A minibinder against a Flavobacteriaceae peptidase M1

The starting design was a helical minibinder of 73 residues, set against a largely helical face of peptidase M1 from Flavobacteriaceae.

Target sequence: MTTNQKKIKFYKKKRFKIILIIIGDENLKQTLKTYFNEWAFKHPTPNSIIRCAEKVSDLELEWYLVDFAQTTNTIDYGVKSIEDKTVTLERIGLMPMPIDLTVTYTDGSTEDFYIPLQMMRGEKPTKATQIKDWAWAYPTYTFTTKKSVKNVQIDPKELMADINKENNSK

Starting design: SPSVLDAVEDAEERVEEIRDEDTLERLIREGSRRLGIEPSLYFRALAMVVNEFGAPSDEVYELIRRYARRAPF

Backbone model:
Amino acid sequence: MTTNQKKIKFYKKKRFKIILIIIGDENLKQTLKTYFNEWAFKHPTPNSIIRCAEKVSDLELEWYLVDFAQTTNTIDYGVKSIEDKTVTLERIGLMPMPIDLTVTYTDGSTEDFYIPLQMMRGEKPTKATQIKDWAWAYPTYTFTTKKSVKNVQIDPKELMADINKENNSK
Amino acid sequence: SPSVLDAVEDAEERVEEIRDEDTLERLIREGSRRLGIEPSLYFRALAMVVNEFGAPSDEVYELIRRYARRAPF
Repeated sequence: MTTNQKKIKFYKKKRFKIILIIIGDENLKQTLKTYFNEWAFKHPTPNSIIRCAEKVSDLELEWYLVDFAQTTNTIDYGVKSIEDKTVTLERIGLMPMPIDLTVTYTDGSTEDFYIPLQMMRGEKPTKATQIKDWAWAYPTYTFTTKKSVKNVQIDPKELMADINKENNSK
Repeated sequence: SPSVLDAVEDAEERVEEIRDEDTLERLIREGSRRLGIEPSLYFRALAMVVNEFGAPSDEVYELIRRYARRAPF
């Protein structure tokens, strides 16, 4: 495998991690099933996994394909502040993403939250508490909780490939 | 950890081991057991790896594609 082929393979692999975050595990399982059936039994060409993901999820993903393939934008999100029941997040990098996060409350209980990305024009299926989508135009995002917040962890499964993981929690 | 991502990452690390149908079947069985997932999920991940990332050779690619068309799962 040439050096250029290794670079292409690395970028394609990173892309698959990110699409999992965008569409969720169940949609990714169905995407893989659809992709496999089309690849194994259909002619003449292999299908893009990302196009299968769009069909299965009914989400708009063109922004992701263009942004990821044609830029050097990075993913970098942080917890900006916690003030009792008010949490403020910030987008530090230029690559937008929907956000999974876990809040730990002062009473020790936890709650998972999901913030859709507005330009997806929809949301992945999730058991997490879904709150208002995040529009690209706004570099910060604020939400409130029912209980006093002790800690917030962005991307608790470490899937997002955020370049600065130290700011993912506060 | 998401099972599809685990399967894709595992399959990519193992794809270079495939020489023939026997090694392919062994890889699928071992990957399924190692990850605690269905053999079909592991194999679908492997198929995606070879189709998107490339196979070690055209011969291995065609082996995997022929196997996919007759596999019982």

Binder helix 3 lay across the target's F16, L32, Y35, F36 and W39, and ended with F53 among the target's K9, K12 and K13. Helix 1 rested V4 and L5 near the target's L28 and L20 and formed salt bridges to its lysines. Helix 4 reached the target's W39 and the loop beyond it. All structures and changes in binding described here were computed, and none was measured. Each step was made on, and compared with, the best design so far, called the parent.

Step 1. The mutation A to Q at position 45 underperformed the parent in silico. Glutamine at this helix 3 site only grazed the target's L32, as alanine had. Meanwhile the binder's R44 lost L32, and its P2 and V4 lost the target's L20 and L28. The longer side chain probably disturbed the fit nearby, and alanine stayed.

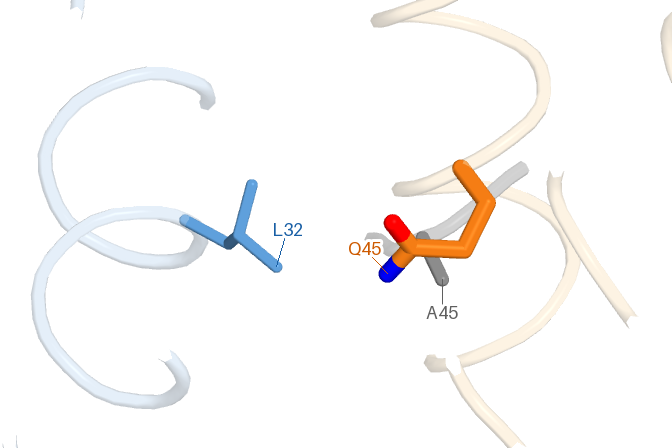
A to Q at position 45 beside target L32, with the old side chain gray, the new one orange and target residues blue, as in all close-ups. Each close-up shows one of several predicted models, with close polar atoms joined by dashes; a bond that most other predictions lack is treated as absent in the text.

Step 2. With E to S at position 9, the design ran level with the parent in silico. The helix 1 glutamate had formed a salt bridge with the target's K17, whereas serine found no lasting partner. That bridge seemed to contribute little, as is common for ion pairs exposed to water. The parent was retained.

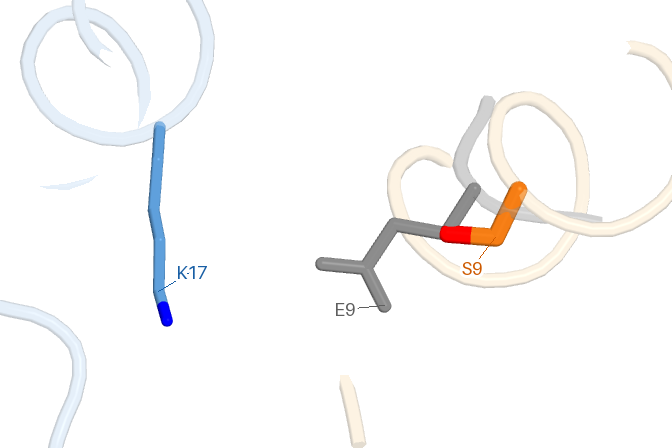
E to S at position 9, with target K17.

Step 3. Changing M to F at position 48 gave a design that outperformed the parent in silico. From helix 3, methionine had touched the target's F16, L32 and Y35; phenylalanine kept these and reached I49 too. A rigid aromatic ring plausibly filled this hydrophobic pocket better than a flexible chain. Elsewhere, binder L41 met the target's K29 and binder E52 paired with K12, while the bridge from E9 to the target's K17 lapsed. This design became the parent.

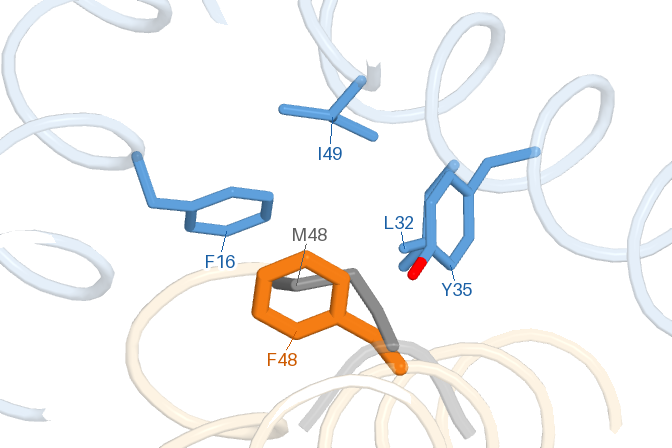
M to F at position 48, among target F16, L32, Y35 and I49.

Step 4. V to N at position 4, together with R to V at position 65, underperformed by a wide margin in silico. The variant could not be placed reliably on the target. In the parent, V4 of helix 1 sat among the target's F16, L28, K29 and L32, an unpromising setting for a polar amide. R65 of helix 4 hydrogen-bonded to the backbone of target W39, which a valine side chain cannot do. Either loss could have mattered, and both mutations were dropped.

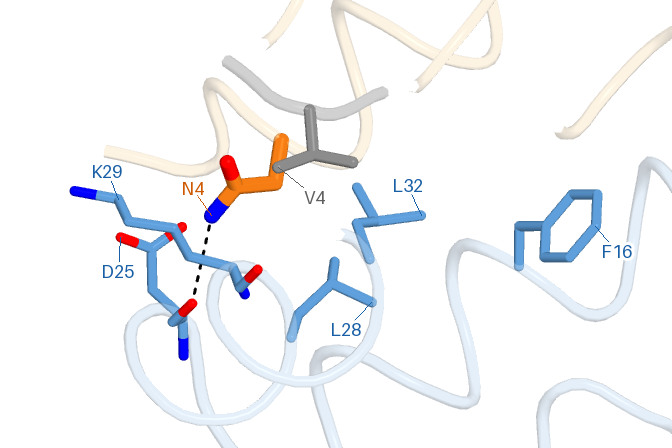
V to N at position 4, with target F16, D25, L28, K29 and L32.

Step 5. P to F at position 2 was combined with A to L at position 45, and the pair heavily underperformed in silico. No dependable binding mode emerged. P2, in the loop before helix 1, had leaned on the target's L20, and A45 had skimmed its L32. Both replacements added bulk, and crowding at 45 would agree with step 1, but their effects could not be separated. Neither was kept.

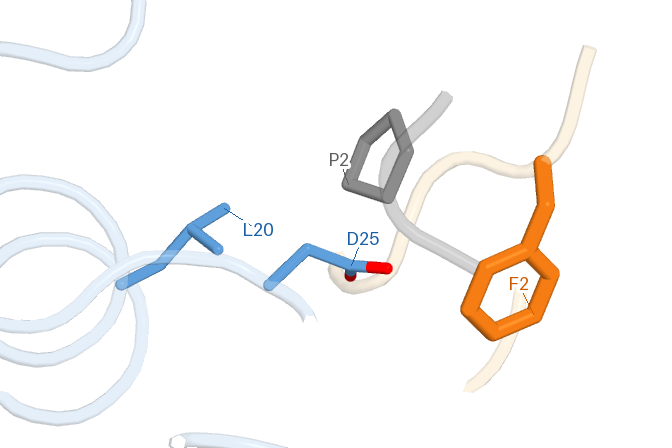
P to F at position 2, laid onto the parent's pose, with target L20 and D25.

Step 6. Exchanging R for K at position 69 left performance in silico about unchanged. The helix 4 arginine had hydrogen-bonded to the backbone of target A40 and lain against F41. Lysine preserved the charge but held neither contact, suggesting that these peripheral interactions were dispensable. The parent stood.

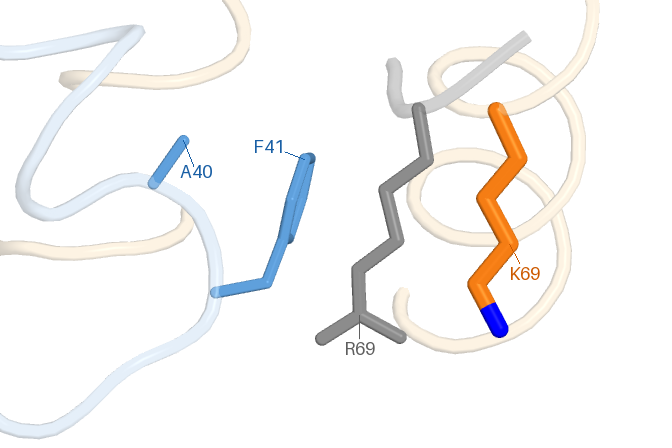
R to K at position 69, near target A40 and F41.

Step 7. A variant with F to A at position 43 and F to K at position 53 greatly underperformed in silico. Its position on the target was uncertain. Both rings belonged to helix 3: F43 had met the target's F36, and F53 had nestled among its K9, K12 and K13. Alanine removed an aromatic surface, while lysine brought positive charge toward a positive patch. Either might explain the result, and both rings remained in the parent.

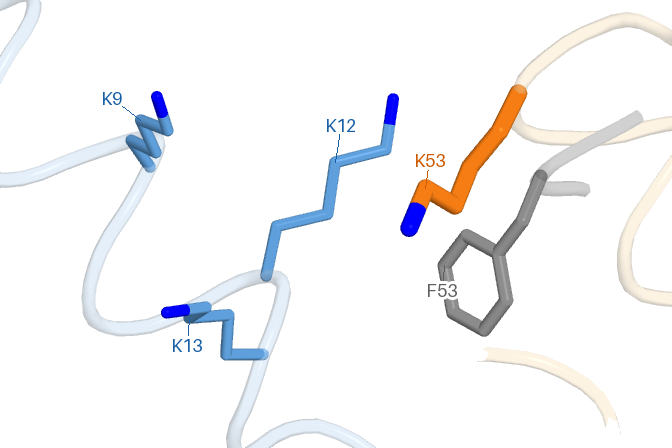
F to K at position 53, with target K9, K12 and K13.

Step 8. The mutation V to I at position 4 underperformed in silico. Isoleucine touched the same target residues as valine, F16, L28, K29 and L32, and added a backbone hydrogen bond to D25. The contacts therefore did not explain the decline, although the extra carbon may have strained a snug site. Valine was retained.

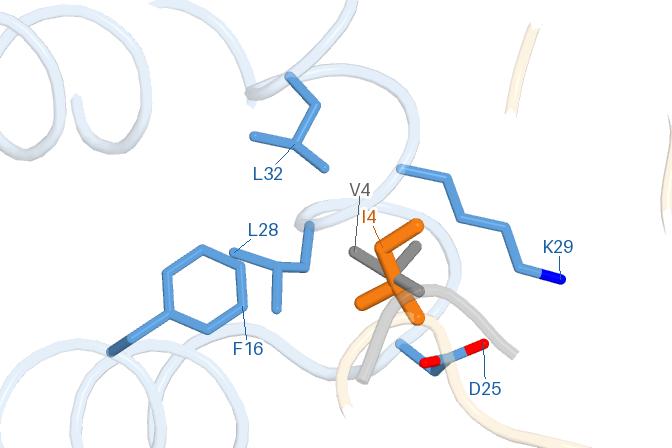
V to I at position 4, with target F16, D25, L28, K29 and L32.

Step 9. Pairing V to L at position 4 with R to F at position 44 produced a variant that severely underperformed in silico. No trustworthy arrangement of the complex was found. Leucine changed the shape of a side chain that step 8 had shown to be sensitive. Phenylalanine replaced a helix 3 arginine lying along the target's L32, K33 and F36. The result could not be assigned to either mutation, and both were discarded.

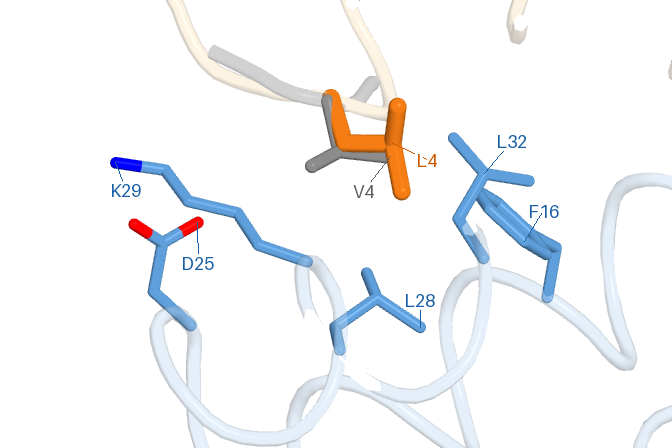
V to L at position 4, laid onto the parent's pose, with target F16, D25, L28, K29 and L32.

Step 10. With A to R at position 45, the design underperformed sharply in silico. Arginine merely brushed the target's L32 and K29. Binder R44 again lost L32, L41 lost K29, and E52 lost its salt bridge to the target's K12. As with glutamine, a long side chain seemed to unsettle its neighbours, perhaps aggravated here by repulsion from K29. The parent kept alanine.

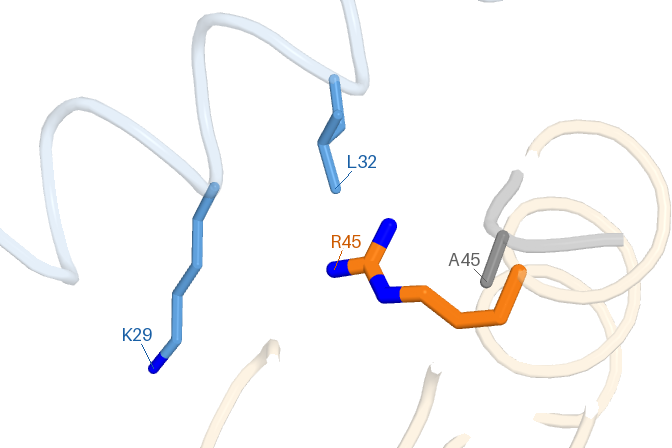
A to R at position 45, beside target K29 and L32.

Step 11. The mutations E to Y at position 9 and F to I at position 53 together underperformed by a large margin in silico. The variant had no well-defined placement. E9 had only grazed the target's K17 in this parent, whereas F53 had offered a flat ring to its K9, K12 and K13. Losing that ring was a plausible cause, consistent with step 7, though the bulky tyrosine could also have interfered. Neither mutation advanced.

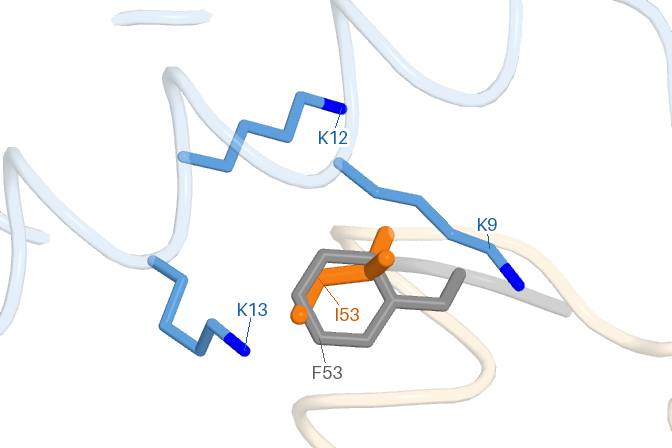
F to I at position 53, with target K9, K12 and K13.

Step 12. A to F at position 45, made with N to L at position 51, markedly underperformed in silico. Phenylalanine made fuller contact with the target's L32, but binder L5 came away from the target's F16 and L20. On helix 3, N51 had hydrogen-bonded to the target's Y35 and W39; leucine gave up those bonds and touched F41 instead. Crowding at 45, lost polar pairing at 51, or both may have been responsible. The parent was unchanged.

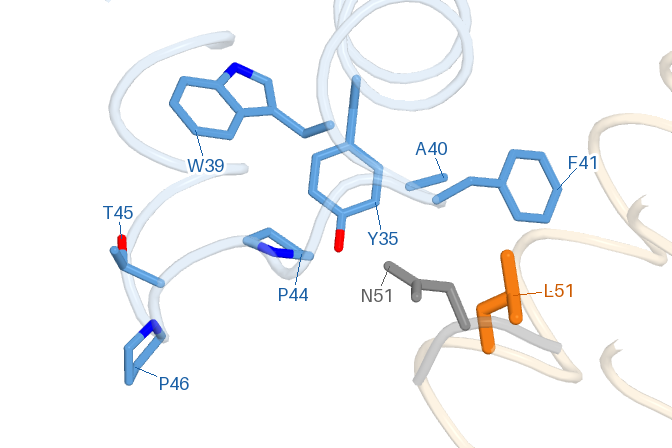
N to L at position 51, with target Y35, W39, A40, F41, P44, T45 and P46.

Step 13. D to E at position 22 and R to Y at position 44 jointly outperformed the parent in silico. Position 22, on helix 2, had no stable target contact before or after. Tyrosine kept arginine's contacts with the target's L32, K33 and F36 while removing a positive charge close to K33. That relief was the likelier source of the gain, although neither mutation was tested alone. Binder A47 and N51 also shifted from the target's W39 toward F41 and A40, and N51 lost its hydrogen bond to Y35. Both mutations passed into the new parent.

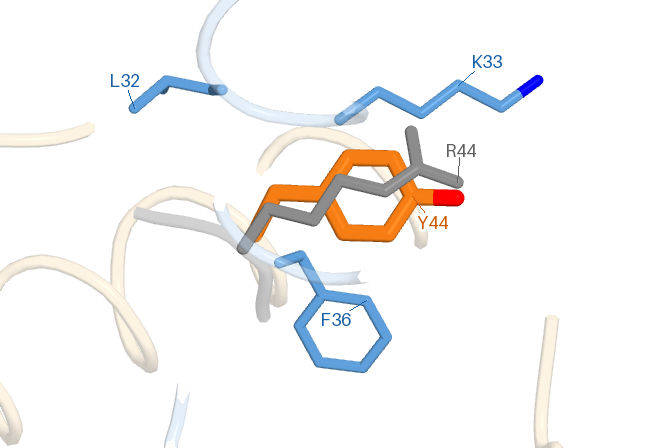
R to Y at position 44, against target L32, K33 and F36.

Step 14. Substituting L to E at position 41 yielded a design that underperformed in silico. This helix 3 leucine had rested against the target's K29, which glutamate scarcely reached. No salt bridge formed despite the opposite charges, and binder N51 lost its hydrogen bond to the backbone of target F41. The lysine's hydrocarbon stem was apparently better served by a nonpolar partner, so leucine stayed.

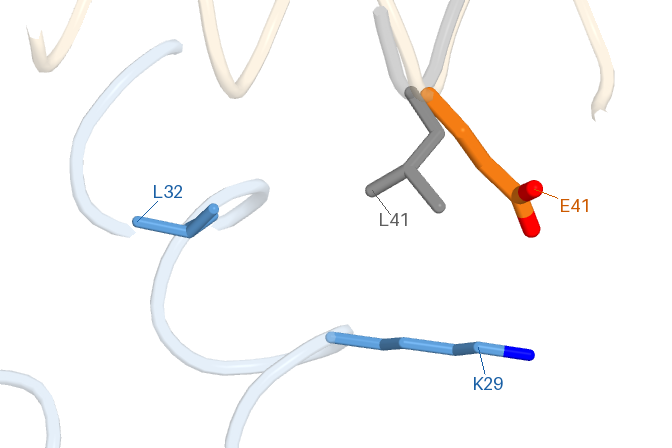
L to E at position 41, near target K29 and L32.

Step 15. L to E at position 41, now accompanied by E to D at position 62, underperformed the parent in silico. Glutamate again made only glancing contact with the target's K29, and position 62 on helix 4 had no persistent target partner in either form. Given step 14, the loss of leucine probably accounted for the decline. Neither mutation was adopted.

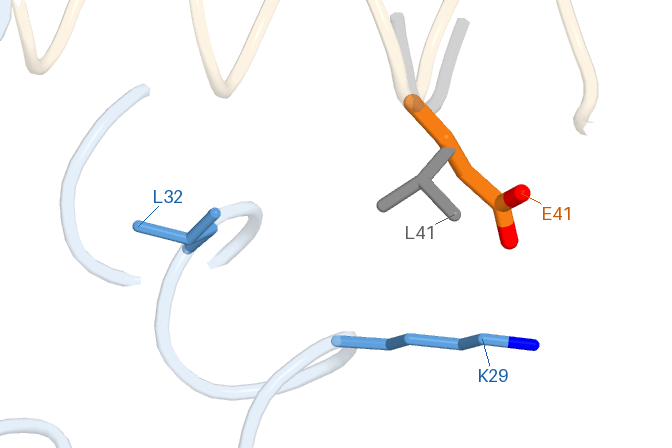
L to E at position 41 in the double mutant, near target K29 and L32.

The best design overall came from step 13 and carried M to F at position 48, D to E at position 22 and R to Y at position 44. It far outperformed the starting design in silico, and its interface was predicted with confidence.

Final design: SPSVLDAVEDAEERVEEIRDEETLERLIREGSRRLGIEPSLYFYALAFVVNEFGAPSDEVYELIRRYARRAPF

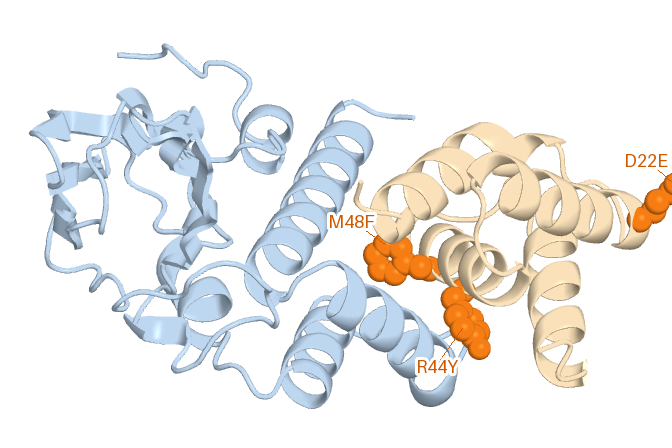
The final complex, with the target pale blue, the binder pale orange and the side chains that differ from the start as orange spheres.

For this target, the predictions favored an aromatic core on binder helix 3. Phenylalanine at 48 suited the pocket formed by the target's F16, L32, Y35 and I49, and uncharged tyrosine at 44 appeared to suit the surface around its K33. Binder F43, N51 and F53 looked worth preserving, although each was changed only alongside another mutation. Around this core, the predictions preferred valine at 4, leucine at 41 and alanine at 45, with binder E12 and E52 pairing with target lysines in the final model. Individual polar contacts at 9 and 69 counted for little. They argued against enlarging positions 4 or 45, bringing positive charge toward the target's lysines, or trading nonpolar contact for an acid simply because a lysine lay nearby.